# Side-chain chemistry of a minibinder against a Pseudomonas polysaccharide lyase

The site on this Pseudomonas polysaccharide lyase poses a mixed chemical problem. Its strands offer backbone hydrogen bonds and nonpolar side chains, while polar and charged groups lie among them and in the adjoining loops. A binder, here one of 66 residues, must cover the greasy surface without stranding those groups away from water.

Target sequence: MTDIKDFEPDESELHATTGEMVGLAIPMRQGLALHFESTFLYRSAIHVYASMEGPEPAILSKVEFTLAEANLPSGTYTLPSDKIKNVLYAIWWRGDGASKTYYAKSGQFVLINRWSELYLAGNFKFETDAVDNTAYSVTINKFELRGDY

Starting binder: GYDSYGVRLPGYNDDADVPPGVLVIIAPRRDDDGRWSQEVYEEPAPPDADADDALAAVARFKARHP

Modelled complex:
Amino acid sequence: MTDIKDFEPDESELHATTGEMVGLAIPMRQGLALHFESTFLYRSAIHVYASMEGPEPAILSKVEFTLAEANLPSGTYTLPSDKIKNVLYAIWWRGDGASKTYYAKSGQFVLINRWSELYLAGNFKFETDAVDNTAYSVTINKFELRGDY
Amino acid sequence: GYDSYGVRLPGYNDDADVPPGVLVIIAPRRDDDGRWSQEVYEEPAPPDADADDALAAVARFKARHP
């Protein structure tokens, strides 16, 4: 499994983060919509990383985003944005030699940021470009993270 | 409980085997022998069901199968 390290953060970046991220990735052409519910969460001051095993037949799936600054104001951002960067969905299908990463091409990100409390929450949705003839419409209807790095 | 889910949505697939008025939850299950199997459940859905409808359906399914 050559891409497992790409799915999980470095141990030096691990923090005492609590919370959840829940959503659904819908393939734009045809196929099975894939439920996402994080079993692993990480945040730094600006980086958010969520992953889960599955959903079958995938081995792993992941959602990430990066804030331009730790105290980025609460609000609604149109994706892609220079304020909320690298919004992505990634998935590693069983039998594939590498994972596939789908960056947001368009979408909307609702952010709640209480930086003094190390609290992030919100919801976002985005559509991606195609990779290997598949693109996704990804909806994260809820995320909530509390903790420090 | 189950650790992952797939969903087939009406109106997003050309699959003629999805019954009208439902969405289909596909839930992997490990049996007592340690073998994986796939359990298939139908939930009522509008013909234009979207991601929010699917997420609500999975949440209801999870509440019934803790």
């Amino acid at each position: 499994m050559t891409d497992i390290k790409d799915f999980e953060p470095d141990e030096s970046e691990l923090h005492a983060t609590t919370g959840e991220m829940v959503g659904l990735a819908i393939p734009m052409r045809q196929g099975l919509a894939l439920h996402f519910e994080s079993t692993f969460l990480y945040r730094s001051a600006i980086h958010v990383y969520a992953s889960m095993e599955g959903p079958e037949p995938a081995i792993l799936s992941k959602v990430e985003f990066t804030l331009a600054e730790a105290n980025l104001p609460s609000g609604t951002y149109t994706l892609p944005s220079d304020k909320i960067k690298n919004v992505l969905y990634a998935i590693w299908w069983r039998g594939d030699g590498a994972s596939k990463t789908y960056y947001a091409k368009s979408g909307q990100f609702v952010l709640i940021n209480r930086w003094s409390e190390l609290y992030l929450a919100g919801n976002f949705k985005f559509e991606t470009d195609a990779v290997d003839n598949t693109a996704y419409s990804v909806t994260i209807n809820k995320f909530e993270l509390r903790g420090d790095y | 409980g189950y650790d992952s889910y797939g969903v087939r949505l009406p109106g997003y697939n050309d699959d003629a085997d999805v019954p009208p008025g439902v969405l289909v939850i596909i839930a992997p299950r490990r049996d007592d022998d340690g073998r994986w199997s796939q359990e298939v459940y139908e939930e009522p859905a509008p013909p234009d069901a979207d991601a929010d409808d699917a997420l609500a359906a999975v949440a209801r399914f999870k509440a019934r199968h803790p």

All structures and binding outcomes here come from computation, not experiment.

Initially, the binder's first strand pairs with the target, Tyr5 bonding backbone to backbone with His35 and Val7 with Ala33. Binder loop residues Leu9 and Tyr12 cover target Ile26. On the binder's helix, Ala51, Leu55 and Val58 lie against the target's strands, and Lys62 forms a salt bridge with target Glu37. Each trial mutates the incumbent, the best design so far, and is compared with it.

## Trial 1: Ser4→Gln and Val7→His

Computed binding goes down sharply with Ser4→Gln and Val7→His. In the incumbent's first strand, Ser4 rests on target Pro55 and Val7 pairs with target Ala33. The variant cannot be placed reliably. Losing a strand-favoring valine may unsettle the pairing, but neither mutation is tested alone.

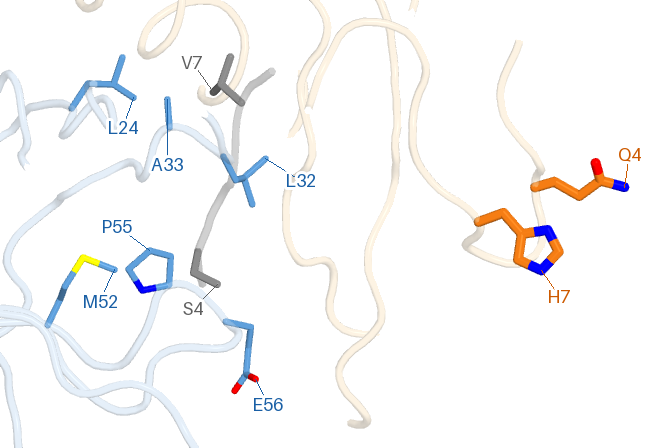
Ser4→Gln and Val7→His, overlaid on the earlier pose near target Ala33 and Pro55, with old side chains gray, new ones orange and target residues blue. Each close-up shows one of several predicted models, with close polar atoms joined by dashes; the discussion ignores those that don't recur across predictions.

## Trial 2: Val7→Trp and Val58→Asn

The Val7→Trp, Val58→Asn variant is predicted to bind far worse. It puts bulk into the pairing strand and a polar amide where the helix covers target His35. Either could explain why no dependable pose emerges.

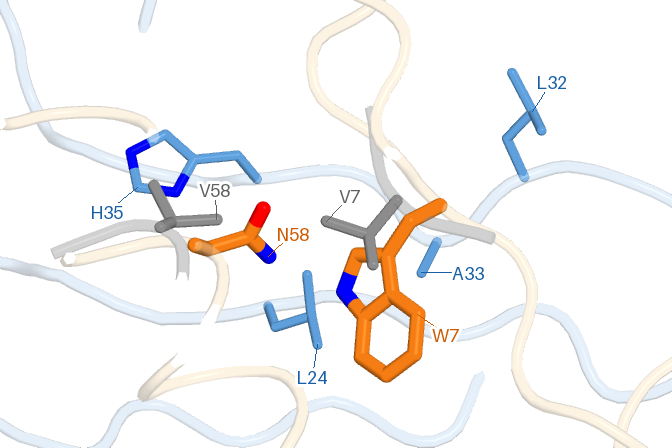
Val7→Trp and Val58→Asn near target Ala33 and His35.

## Trial 3: Asp52→Glu and Ala54→Met

With Asp52→Glu and Ala54→Met, computed binding drops steeply. In the incumbent's helix, Asp52 only grazes target Thr139 and Asn141, and Ala54 grazes target Leu24. The variant's placement is uncertain, perhaps because longer side chains crowd the helix off the target.

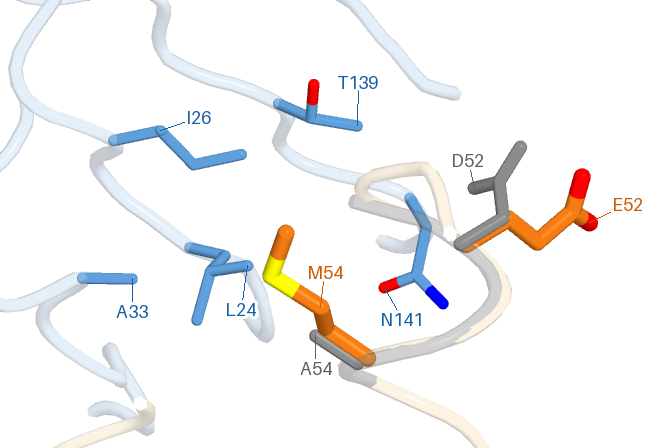
Asp52→Glu and Ala54→Met near target Leu24, Thr139 and Asn141.

## Trial 4: Leu9→Glu and Leu55→Phe

Leu9→Glu with Leu55→Phe is predicted to bind much worse. The first brings charge to the loop contact with nonpolar target Ile26. The second enlarges the helix residue seated on target Gly23, Leu24 and Asn141. Both are plausible liabilities, and no trustworthy pose remains to separate them.

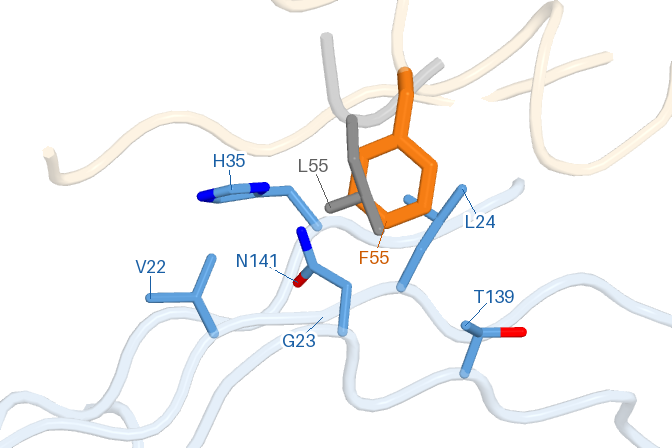
Leu55→Phe near target Gly23, Leu24 and Asn141.

## Trial 5: Asn13→Phe

Computed binding goes up with Asn13→Phe. This loop residue trades a hydrogen bond to the backbone of target Gly31 for packing against target Met28, Arg29 and Gln30. The ring probably buries enough surface to outweigh an exposed hydrogen bond. The variant becomes the incumbent.

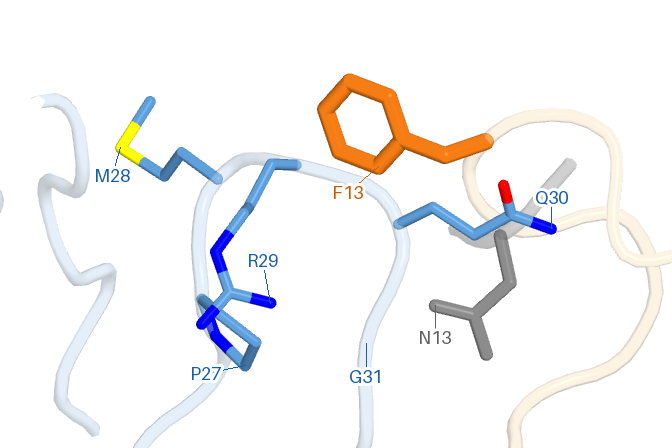
Asn13→Phe beside target Met28, Arg29, Gln30 and Gly31.

## Trial 6: Tyr2→Leu

Tyr2→Leu is predicted to bind worse. Near the binder's amino terminus, tyrosine only brushes target Glu53, and leucine brushes Glu53 and Gly54. Such marginal contacts do not explain the loss.

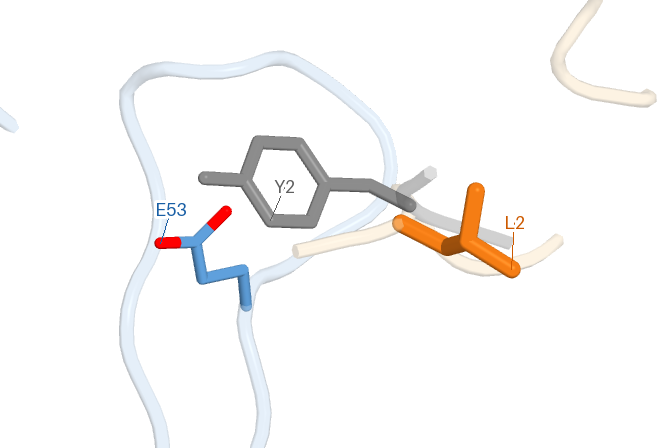
Tyr2→Leu near target Glu53.

## Trial 7: Ala51→Asp

Ala51→Asp sends computed binding far down. Alanine's methyl group sits against target Thr139, whereas the aspartate variant has no reliable pose. A larger, charged group is probably hard to accommodate where the helix approaches so closely.

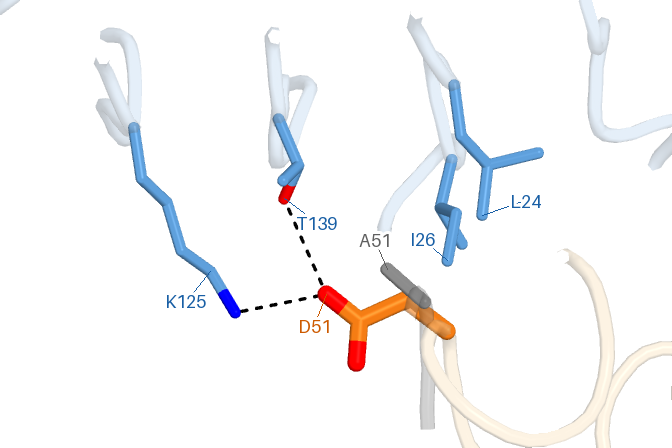
Ala51→Asp near target Leu24, Ile26 and Thr139.

## Trial 8: Leu55→Trp

After Leu55→Trp, the design is predicted to bind far worse. Leucine fits over target Gly23, Leu24 and Asn141, but with tryptophan the binder finds no convincing position. This single mutation suggests limited room beneath the helix, consistent with the earlier phenylalanine variant.

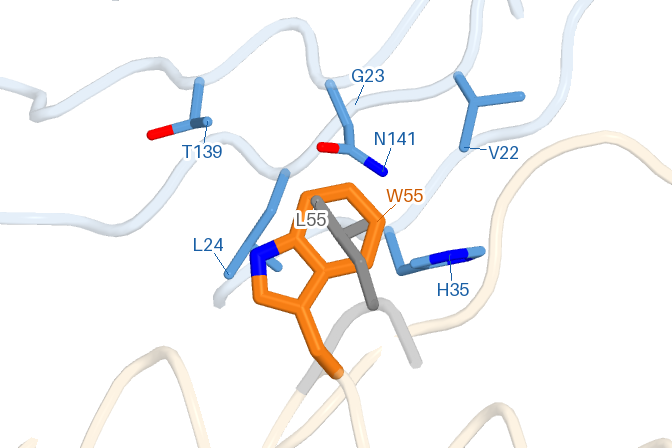
Leu55→Trp near target Gly23, Leu24 and Asn141.

## Trial 9: Ser4→Phe and Leu55→Thr

Computed binding goes down with Ser4→Phe and Leu55→Thr, and the pose shifts. In the incumbent, Ser4 touches target Pro55 and hydrogen-bonds to the Glu53 backbone. Phe4 instead meets target Leu34, Ala58, Ile59 and Trp93. Thr55 hydrogen-bonds to target Asn141 and touches Val22, abandoning Gly23 and Leu24.

Other contacts form, including a salt bridge from binder Arg30 to target Glu56, but binder Phe13 leaves target Met28 and Arg29. The gains apparently do not repay the losses.

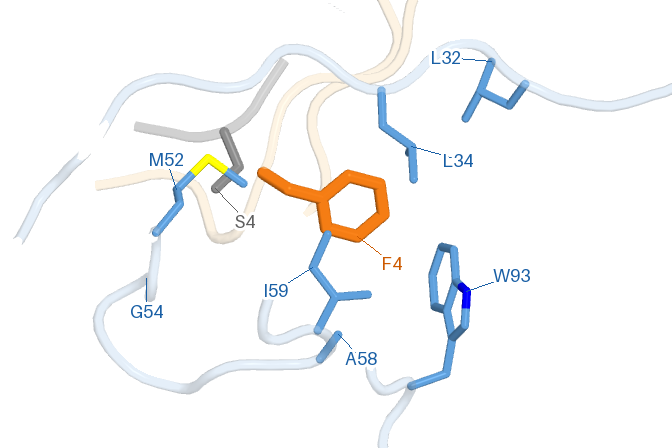
Ser4→Phe with target Leu34, Ala58, Ile59 and Trp93.

## Trial 10: Pro28→His

Pro28→His is predicted to bind better and is carried forward. The incumbent's proline, in the second strand, has no lasting target contact, whereas histidine lies against target Glu56. Binder Arg30 also gains a salt bridge to target Glu53, and binder Trp36 packs against and hydrogen-bonds to Glu56. Removing proline may let the binder's strands settle against this acidic loop.

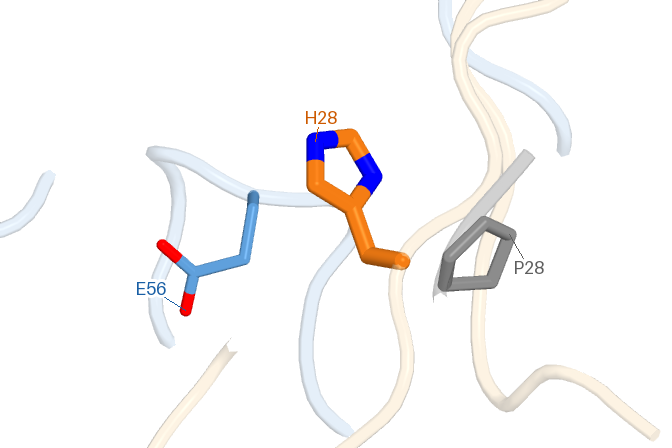
Pro28→His beside target Glu56.

## Trial 11: Ala51→Tyr

With Ala51→Tyr, computed binding goes down by a wide margin. Tyrosine reaches target Ile26 rather than Thr139, and binder Leu9 loses its own contact with Ile26. Together with the aspartate result, this suggests that the position needs a small side chain.

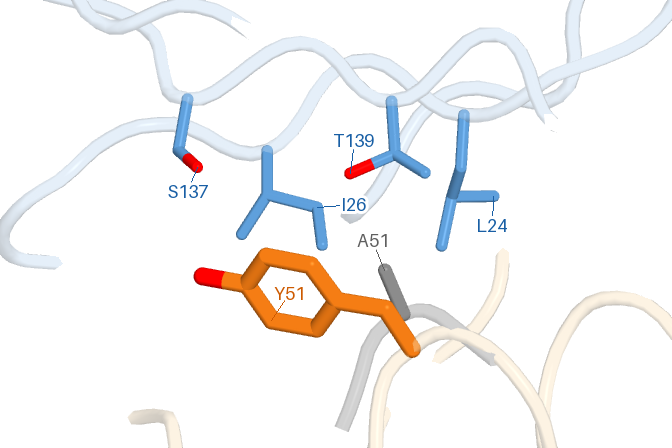
Ala51→Tyr near target Ile26 and Thr139.

## Trial 12: Gly6→Leu

Gly6→Leu leaves computed binding about level. Glycine, in the pairing strand, scarcely reaches target Leu32 and Ala33. Leucine packs against target Leu32, Leu34 and Pro55, and binder Arg8 gains contact with Leu32. The extra packing brings no evident benefit, and Gly6 stays.

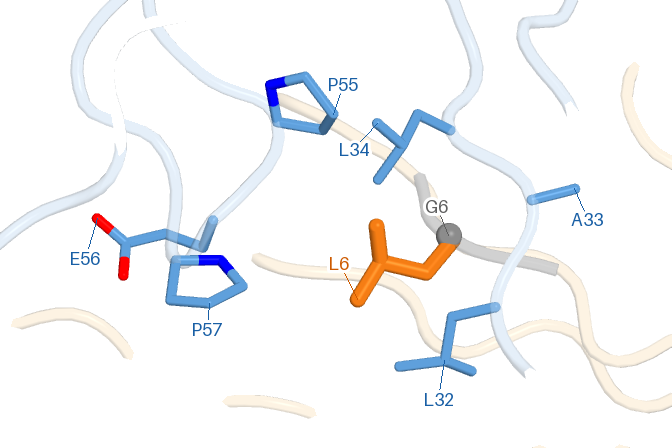
Gly6→Leu near target Leu32, Leu34 and Pro55.

## Trial 13: His28→Ser

His28→Ser is predicted to bind about as well as the incumbent, which is retained. Serine still touches target Glu56, while binder Phe13 replaces Leu9 on target Ile26. The earlier gain therefore seems to owe more to losing proline than to acquiring an imidazole ring.

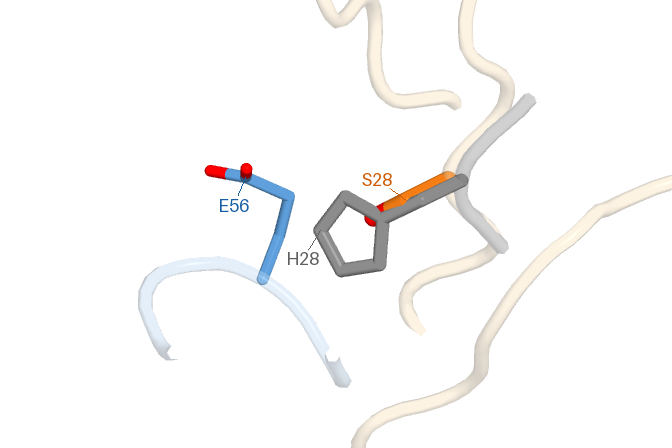
His28→Ser beside target Glu56.

## Trial 14: Leu9→Phe and Asp14→Glu

Computed binding hardly moves with Leu9→Phe and Asp14→Glu, and neither is kept. Phe9 preserves the contact with target Ile26 and adds Leu24 and Ala33, suggesting room for a larger nonpolar group. Either acid at binder position 14 only skims target Gln30.

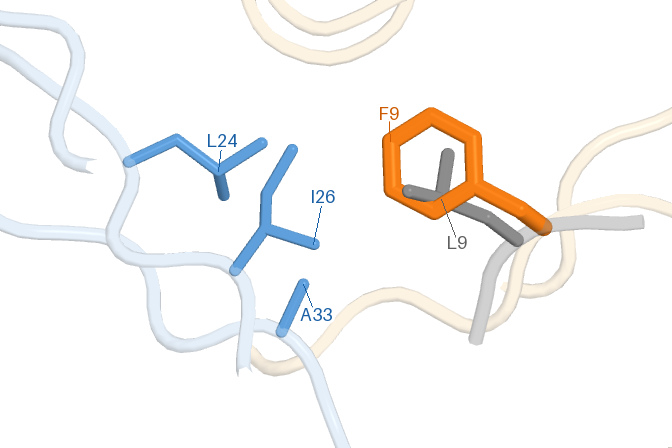
Leu9→Phe near target Leu24, Ile26 and Ala33.

## Trial 15: Ser4→Asn and Val24→Ile

The design with Ser4→Asn and Val24→Ile is predicted to bind better and becomes the incumbent. Asn4 keeps serine's contact with target Pro55 and adds a hydrogen bond to the Glu56 backbone. Neither valine nor isoleucine at position 24, in the second strand, holds a target contact. The new bond is an attractive explanation, but isoleucine could help through the binder's own fold.

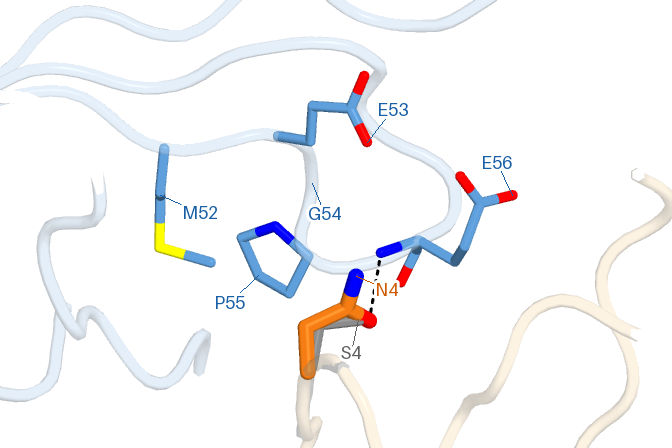
Ser4→Asn beside target Pro55 and Glu56.

## Trial 16: Asn4→Phe

Computed binding goes down with Asn4→Phe. The ring spreads over target Met52, Gly54, Pro55 and Glu56 but cannot replace the amide's hydrogen bond, and binder His28 loses contact with Glu56. This loop appears to prefer a compact polar partner, in keeping with the earlier Phe4 variant.

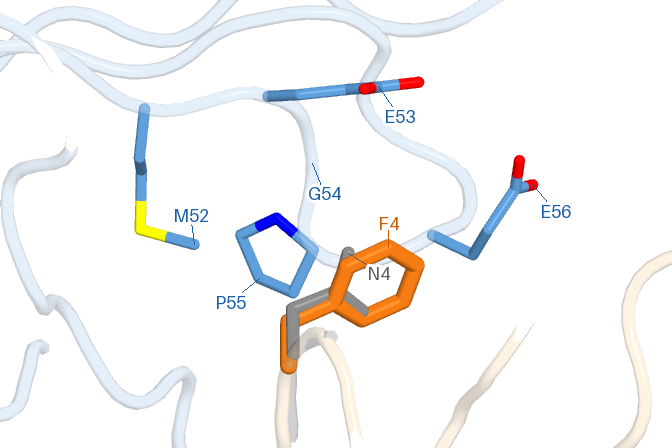
Asn4→Phe beside target Met52, Gly54, Pro55 and Glu56.

## Trial 17: Gly11→Lys and Asp14→Pro

Gly11→Lys and Asp14→Pro leave computed binding essentially unchanged and are not adopted. Loop position 11 stays clear of the target, and proline loses aspartate's faint contact with target Gln30. Binder Phe13 gains target Leu32 and Ala33 while Leu9 loses Ile26, possibly an even exchange.

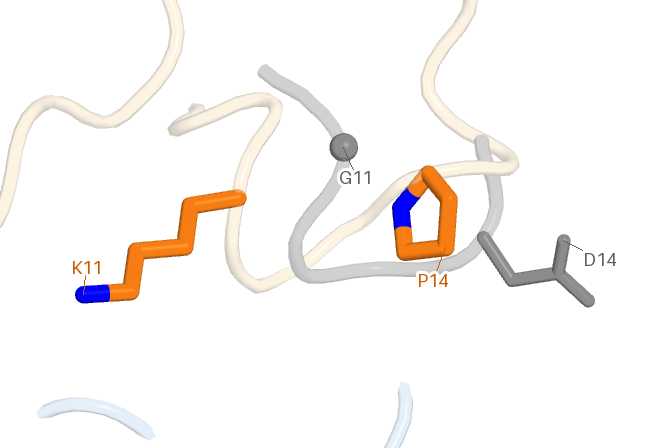
Gly11→Lys and Asp14→Pro, with no target residue close enough to draw.

## Trial 18: Asp14→Pro and Val18→Ile

With Asp14→Pro and Val18→Ile, computed binding holds steady, so the incumbent stands. The light touch on target Gln30 again disappears, and loop position 18 remains out of contact. Binder Asn4 gains a hydrogen bond to the target Glu53 backbone, without apparent benefit.

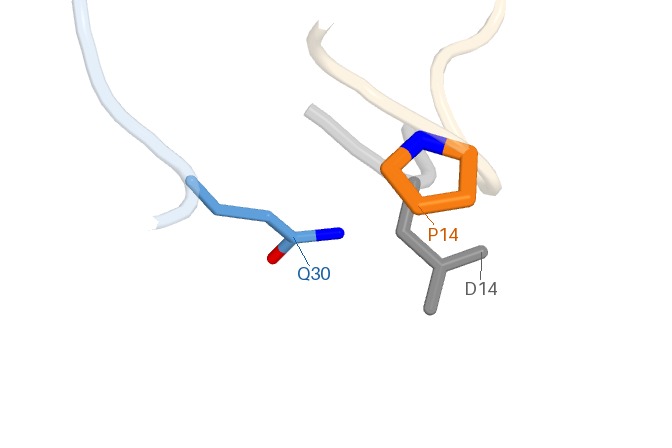
Asp14→Pro near target Gln30.

## What the predictions favor

The best design is that of trial 15, carrying Ser4→Asn, Asn13→Phe, Val24→Ile and Pro28→His. It is predicted to bind far better than the starting binder, and its interface is modelled with confidence.

Final binder: GYDNYGVRLPGYFDDADVPPGVLIIIAHRRDDDGRWSQEVYEEPAPPDADADDALAAVARFKARHP

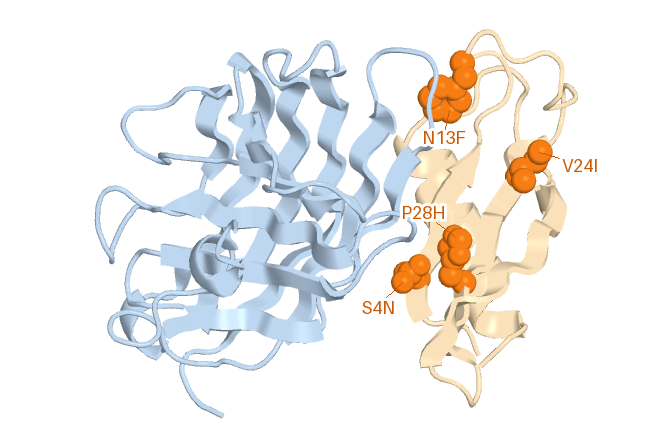
The final complex, with the target pale blue, the binder pale orange and side chains that differ from the start as orange spheres.

The predictions favor a binder that keeps Tyr5 and Val7 paired with target His35 and Ala33. Its helix fits with a small Ala51 on target Thr139, a medium-sized aliphatic Leu55 over Gly23, Leu24 and Asn141, Val58 on His35, and a positive Lys62 opposite Glu37. Its loop presents hydrophobic groups, with Leu9 and Tyr12 on target Ile26 and aromatic Phe13 against Arg29 and Gln30.

The target's acidic loop is best served by a compact hydrogen-bonding residue such as Asn4, histidine or serine at position 28, Arg30 opposite Glu53, and Trp36 bonding to Glu56. The predictions argue against charge or bulk at binder position 51, large rings at 55, phenylalanine at 4 and proline at 28. Added packing alone does not reliably raise computed binding, especially when it displaces existing contacts.